User: An isoleucine in a loop of the target, an autophagy-related protein from Petrolisthes, lies at the heart of the site where this nanobody is modelled.

The target is: MVRKRDKWTFLDEYTVEERTGQAQRMRRHHPGCVPVVIARASRSRVGNMKELRVNVPGNMTLGQLHITLKDRLCLRPTDALIFLVGSSNTIVPPSSSLAYLYLQHSHIDLFLYLTYCEENALG

The starting nanobody is: DVQLVESGGGVVQPGGSLRLSCVASGYISSLYATGWYRQAPGKEREKVAHISSLGYTLYADSAKGRFTISRDESKNTVYLQMNSLRPEDTAAYYCRADRDSPSSEYWGQGTLVTVSS

Predicted starting complex, target first:
């Protein structure tokens, strides 16, 4: 059973207005990118980083982001991650573009929230 | 609570225009964001446009350059101006509003747009 992330530090530290302003500044500074908050699922044994707030190219697919994140986390090529997208923790096809996911699943603060965990955590 | 009522749908020819309206009533001072969604027959509902309380907008690629979301605070109304309509824009269009605290979402009952020659 996959546990969703219980708490986002970013949501606790800033008001929705502050977060929305930050998202828009990121969008303005990097046209063609979307602002994303990425963090490890509470139960995941992979990764250990605090929340990452990053701009990601909108034409990047979730599968491509998966590869980039594994490299950053120093995971083996055989390790597999899954992403839980948005507040509903939706699992989506890896071919989905970040631009599409951002439009459909972004938070009202204009950030896309992505949780990752190891694939076997789905049980 | 908040009630949303859409209007402005109808039948138009390709290349035509429609302006959809979504009037909000009830306790609206806590609404943060509003958007328009559509659902064509046999398809999943998709977001078409969004406007935050700060005025920042998002559009689906299929809508960019043709649709404009706007807000009239004095009338508690959100609009979707749809220009250069195409048959693939045929759908039921729904207004959605979001509240941040407590987090909740509200939907209208929809308005039908048909684009046919």
């Amino acid at each position: 059973m996959v546990r969703k992330r219980d708490k986002w530090t970013f949501l606790d530290e800033y008001t929705v207005e502050e977060r929305t302003g930050q998202a828009q500044r990121m969008r303005r500074h990097h046209p063609g990118c979307v602002p994303v908050v990425i963090a490890r699922a509470s139960r995941s044994r992979v990764g250990n980083m605090k929340e990452l707030r990053v701009n990601v190219p909108g034409n990047m697919t979730l599968g491509q982001l998966h590869i980039t994140l594994k490299d950053r986390l120093c995971l083996r090529p055989t390790d597999a991650l899954i992403f839980l997208v948005g507040s509903s923790n939706t699992i989506v096809p890896p071919s989905s573009s970040l631009a599409y996911l951002y439009l459909q699943h972004s938070h009202i603060d204009l950030f896309l929230y992505l949780t990752y965990c190891e694939e076997n955590a789905l049980g | 609570d908040v009630q949303l009522v859409e209007s402005g749908g109808g039948v138009v020819q390709p290349g035509g225009s429609l302006r959809l309206s979504c009037v909000a009533s009830g306790y609206i001072s806590s609404l943060y964001a509003t958007g328009w969604y559509r659902q064509a027959p046999g398809k999943e509902r998709e977001k078409v446009a969004h406007i935050s309380s700060l005025g920042y907008t998002l559009y689906a690629d299929s809508a960019k350059g043709r649709f404009t979301i706007s807000r009239d605070e004095s009338k508690n109304t959100v609009y979707l101006q749809m220009n250069s309509l195409r048959p693939e824009d045929t759908a039921a269009y729904y207004c959605r509003a979001d509240r941040d605290s407590p987090s909740s979402e509200y939907w209208g009952q929809g308005t039908l747009v048909t684009v046919s020659s």

How do they meet?

Advisor: Every structure and binding effect here is a computed estimate, with no experiment behind it. Numbering runs sequentially along each chain, without an antibody scheme. That target residue, Ile108, meets binder Ala33 in CDR1 and Asp98 and Asp100 in CDR3, while CDR2 rests against the target's helices and its strand residue Leu110.

User: What does Y56K do?

Advisor: Predicted affinity falls sharply. In CDR2, Tyr56 lies against target Thr20, Gln24 and Leu110, whereas the lysine candidate has no reliable placement. A flexible, charged chain probably replaces that broad ring poorly.

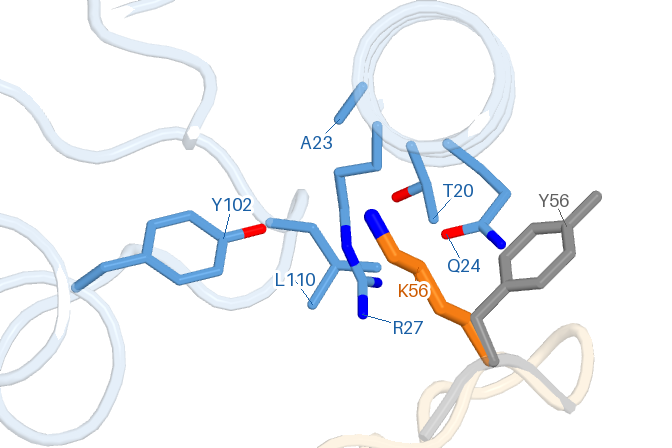
Y56K is overlaid on the earlier pose near target Thr20, Gln24 and Leu110, with the old side chain gray, the new one orange and target residues blue. Dashes in these pictures mark polar contacts in a single prediction; some don't hold up in repeat predictions, and the text doesn't count them.

User: And L58V with D98L?

Advisor: The pair is expected to reduce affinity greatly. Leu58 in CDR2 contacts target Tyr102 and Leu110, and binder Asp98 contacts target Ile108. Once both change, the pose is uncertain. Valine's shorter reach or the loss of aspartate's polarity could be responsible.

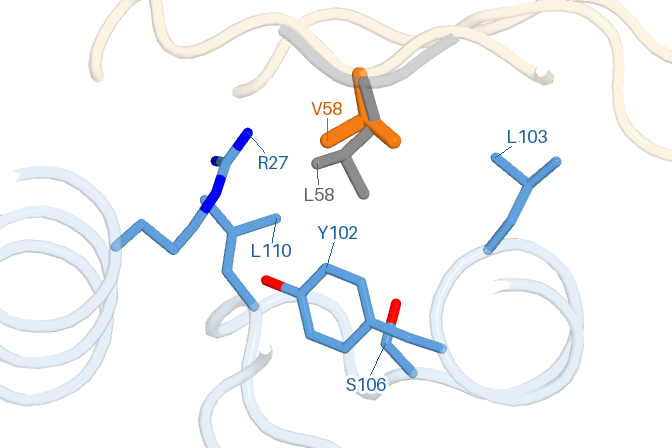
L58V is laid onto the earlier pose beside target Tyr102 and Leu110.

User: What about D98G and D100G?

Advisor: Predicted affinity is far lower. Both CDR3 aspartates rest on target Ile108, with Asp100 also reaching target Val16. Glycines remove those side chains and may loosen the loop, and no dependable pose emerges.

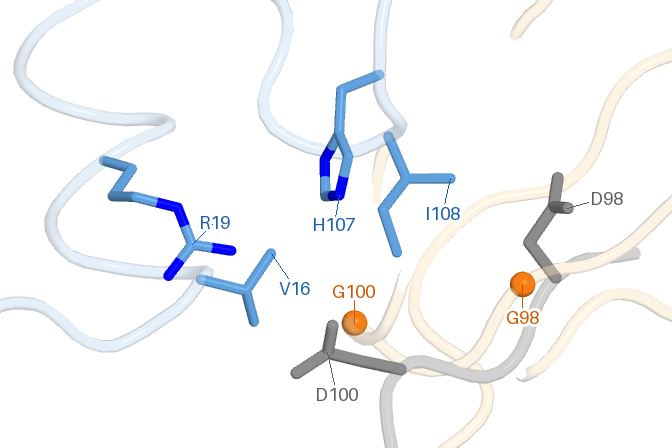
D98G and D100G appear with target Val16, Arg19, His107 and Ile108.

User: How does Y56Q with L58F fare?

Advisor: Predicted affinity drops steeply, and the binding arrangement is unresolved. Both original CDR2 residues lean on target Leu110. Glutamine gives up aromatic surface and phenylalanine may fit badly, but their effects cannot be separated.

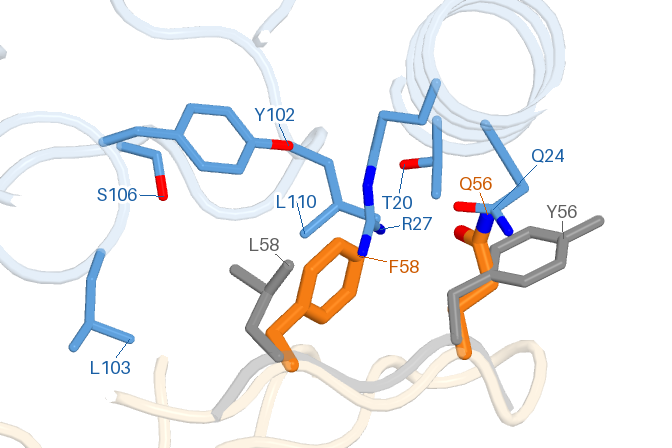
Y56Q and L58F are overlaid on the earlier pose near target Gln24, Tyr102 and Leu110.

User: What happens with T34S?

Advisor: Predicted affinity rises, making this the running best. Neither threonine nor serine at this CDR1 position keeps a steady hold on the target, so direct contacts do not explain the gain.

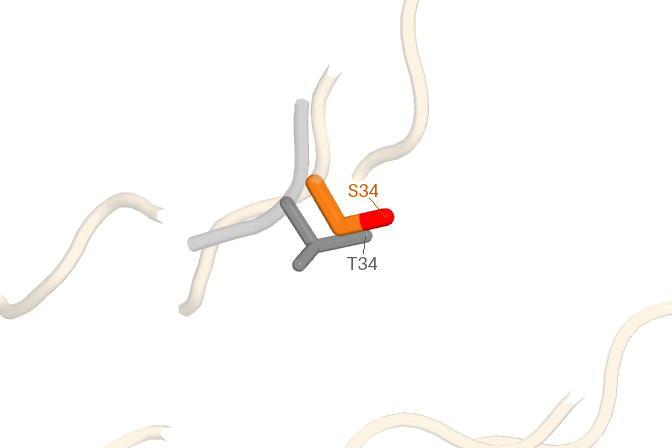
T34S is shown with no target residue close enough to draw.

User: On that background, what about R99G and S103E?

Advisor: They are expected to reduce affinity substantially. In CDR3, Arg99 only grazes target Ile108 and Ser103 has no lasting contact, yet the candidate cannot be placed with confidence. Such sparse contacts offer little explanation.

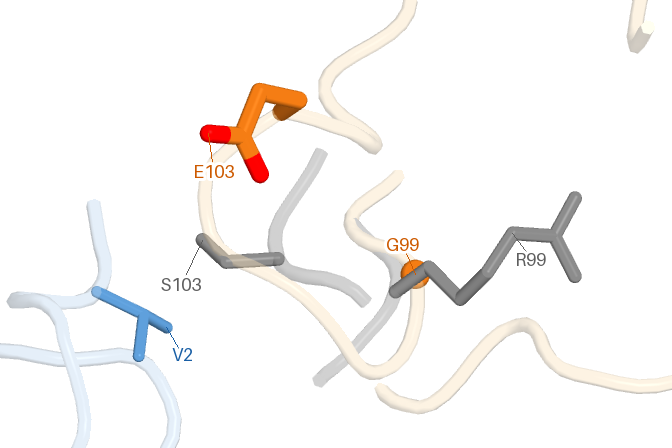
R99G and S103E are laid onto the earlier pose with target Val2.

User: And Y56N with S103V?

Advisor: Predicted affinity is much lower, with no trustworthy pose. In the running best, binder Tyr56 covers target Thr20 and Gln24, while binder Ser103 has no steady partner. Losing the ring is the likelier cause, though it is not isolated.

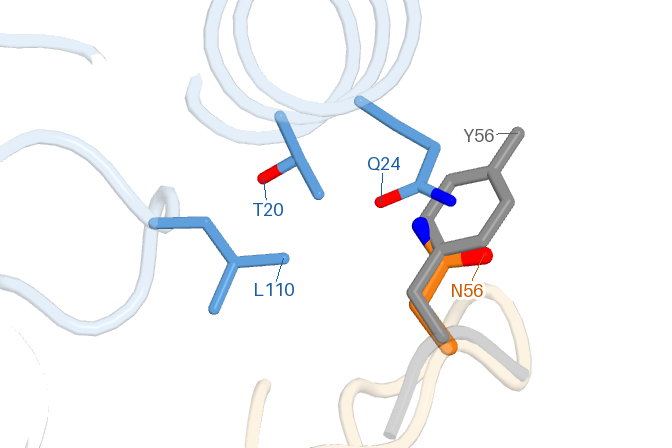
Y56N is overlaid on the earlier pose near target Thr20, Gln24 and Leu110.

User: What do T57D and E105D do?

Advisor: Predicted affinity falls a long way. CDR2 position 57 goes from brushing target Arg27 to a backbone hydrogen bond with it, and CDR3 position 105 stays without steady contact. Elsewhere, binder Tyr32 loses its hydrogen bond to target Thr20, which may contribute to the fall.

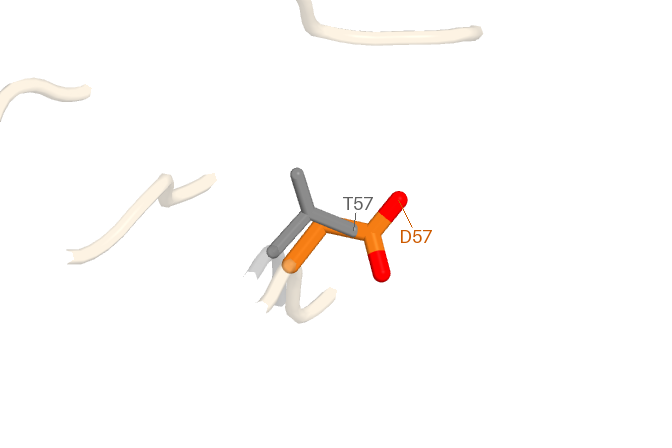
T57D is shown without any target residue in drawing range.

User: How about L54I with T57S?

Advisor: This candidate has far lower predicted affinity and an uncertain orientation. In CDR2, Leu54 sits against target Glu17 and Thr20, while Thr57 skims target Arg27. Isoleucine branches nearer the backbone and may fit that helix less well, although the serine could also matter.

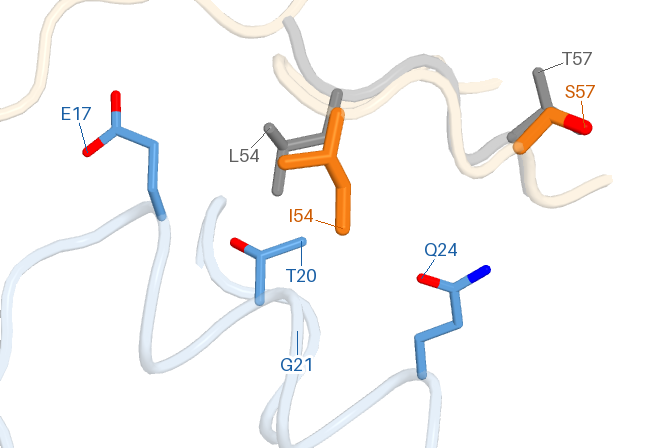
L54I and T57S appear with target Glu17, Thr20, Gly21 and Gln24.

User: And Y59F with D100M?

Advisor: A large fall in affinity is predicted, and no clear pose remains. Tyr59 in CDR2 hardly reaches target Leu103, but binder Asp100 touches target Val16 and forms a salt bridge with target Arg19. Methionine cannot keep that charge pairing, a plausible cost.

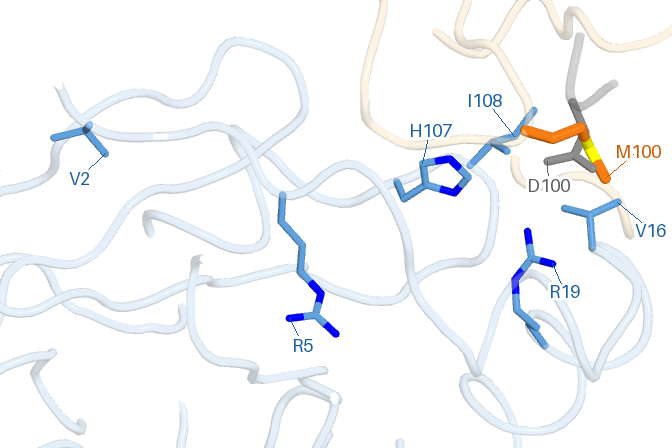
D100M is shown with target Val16, Arg19, His107 and Ile108.

User: What about Y56S and Y59N?

Advisor: They are expected to reduce affinity severely, leaving the placement in doubt. Serine is probably too small to cover target Thr20 and Gln24 as binder Tyr56 does. Replacing binder Tyr59, with its marginal contact to target Leu103, may add to the loss.

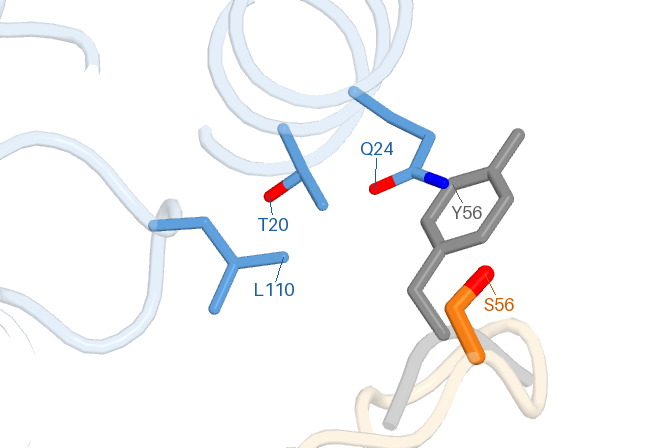
Y56S is laid onto the earlier pose beside target Thr20, Gln24 and Leu110.

User: How does Y32S with S101W turn out?

Advisor: Predicted affinity falls heavily, without a settled pose. Tyr32 in CDR1 spans target Val16, Glu17 and Ile108 and hydrogen-bonds to target Thr20, a reach serine is unlikely to match. Tryptophan also adds bulk at a CDR3 position that had no steady contact.

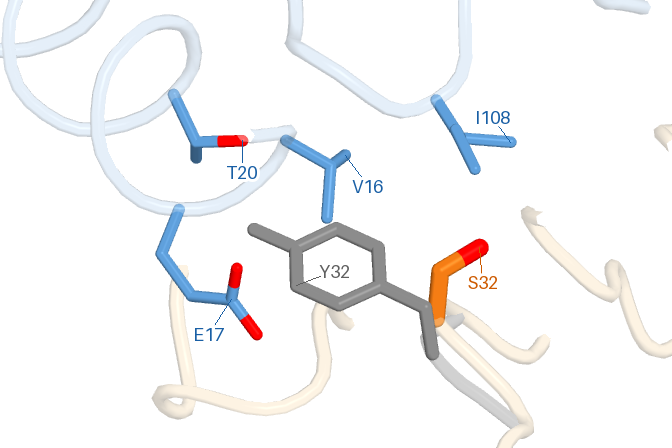
Y32S is overlaid on the earlier pose among target Val16, Glu17, Thr20 and Ile108.

User: And L31V with D100R?

Advisor: These mutations are expected to enhance affinity, and both join T34S in the running best. Binder position 100 stays against target Val16 but switches its salt bridge from target Arg19 to Glu17. That helix offers both charges, which may be why the reversal is accommodated. Binder Leu54 loses its contact with target Glu17. CDR1 position 31 has no steady contact before or after, but could contribute indirectly.

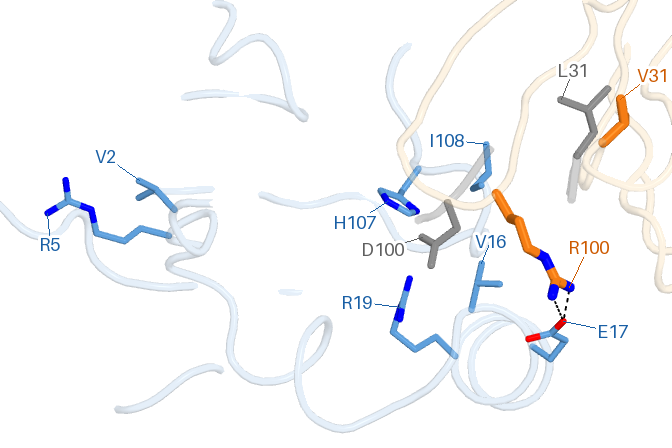
L31V and D100R appear with target Val16, Glu17, Arg19 and Ile108.

User: What do R99G and S103E do on this running best?

Advisor: Here predicted affinity is higher, and both are carried forward. The pose shifts: binder Glu103 hydrogen-bonds to target Trp8 and rests on Ser87, where serine had no partner, and position 99 trades a faint contact with target Ile108 for one with His107. Binder Tyr37 and His50 gain hydrogen bonds to the backbone of target Gln104 and His107, respectively, and binder Lys47 settles against Gln104. In exchange, binder Tyr32 lets go of target Glu17 and Thr20, and binder Ala33 eases off target Ile108.

The same pair lowers predicted affinity sharply without L31V and D100R, so its effect depends on the background. Perhaps glycine lets CDR3 rearrange usefully once arginine occupies position 100.

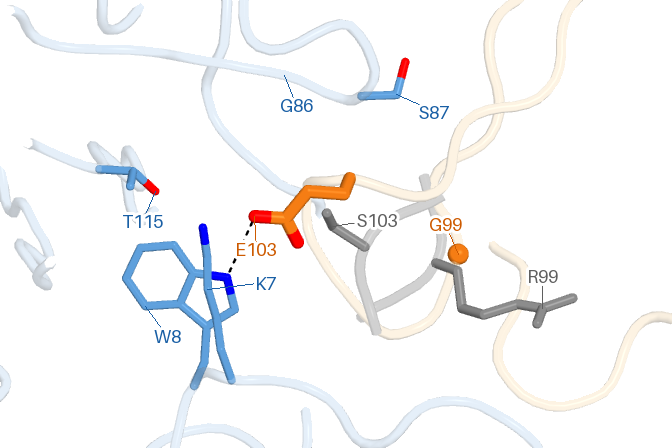
R99G and S103E are shown near target Lys7, Trp8, Gly86 and Ser87, with the old binder laid onto the new pose.

User: How about I28T with A33L?

Advisor: Predicted affinity rises, and the running best takes both CDR1 mutations. Position 28 has no steady contact either way, and position 33 only brushes target Ile108 as alanine or leucine. The contacts leave this gain unexplained.

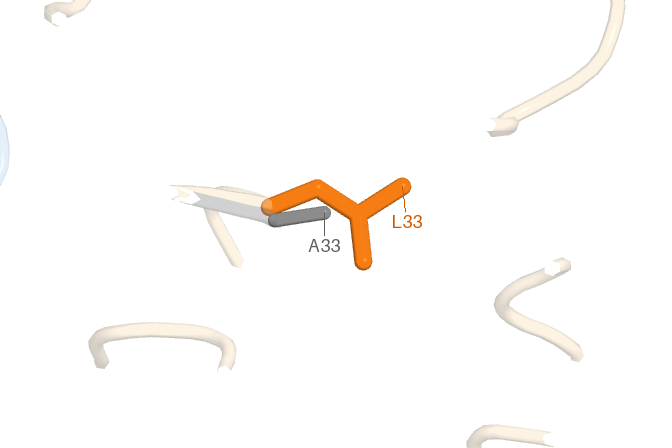
A33L is shown with no target residue near enough to include.

User: And S52K with G99Y?

Advisor: Predicted affinity is far lower, and the complex has no convincing pose. Ser52 in CDR2 sits against target Leu110, while binder Gly99 grazes target His107. Lysine may crowd a nonpolar spot, and tyrosine may disturb a loop shape that glycine permits.

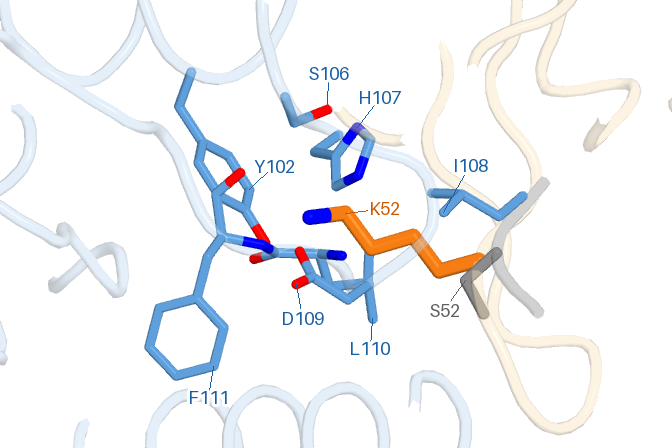
S52K is overlaid on the earlier pose near target Tyr102, Ile108 and Leu110.

User: Which design is best overall?

Advisor: The one carrying I28T, L31V, A33L, T34S, R99G, D100R and S103E. Its predicted affinity is far higher than the starting nanobody's, and its interface is modelled with confidence.

Its sequence is: DVQLVESGGGVVQPGGSLRLSCVASGYTSSVYLSGWYRQAPGKEREKVAHISSLGYTLYADSAKGRFTISRDESKNTVYLQMNSLRPEDTAAYYCRADGRSPESEYWGQGTLVTVSS

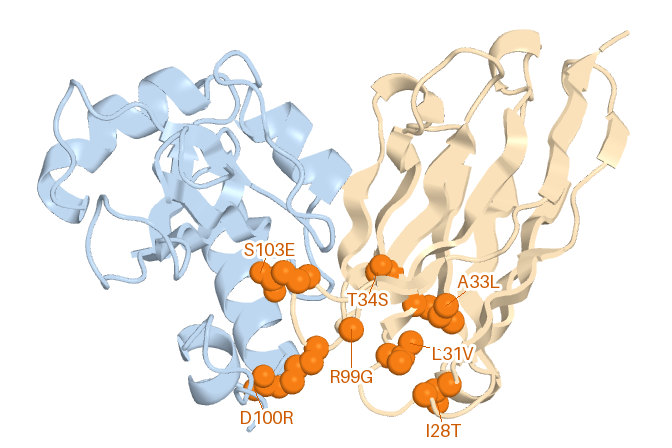
The whole final complex shows the target in pale blue and the binder in pale orange, with side chains that differ from the start as orange spheres.

User: What does this target want from a binder?

Advisor: The predictions favor aromatic and nonpolar cover from CDR1 and CDR2: Tyr32 on target Val16 and Ile108, Leu54 on target Glu17 and Thr20, Tyr56 on target Gln24 and Leu110, and Leu58 on target Tyr102 and Leu110. Small binder residues fit between them, with Ser52 against target Leu110 and Ser53 hydrogen-bonding to target Thr20 and the Ile108 backbone. Binder Tyr37, Lys47, His50 and Asp98 add hydrogen bonds along target Gln104, His107 and Ile108.

In CDR3, they favor Gly99 together with charged side chains. In the final model, binder Arg100 pairs with target Asp12 and contacts Leu11, while binder Glu103 pairs with target Lys7. Binder Pro102 and Glu103 both meet target Trp8, and binder Glu105 hydrogen-bonds to target Ser87.

The clearest thing to avoid is trading binder Tyr56 for a charged or small polar residue. Paired mutations also caution, less directly, against shrinking binder Tyr32, reshaping Leu54 or Leu58, replacing Asp98, or adding bulk at positions 52 and 99. The predictions favor Gly99 and Glu103 only where Val31 and Arg100 are already present.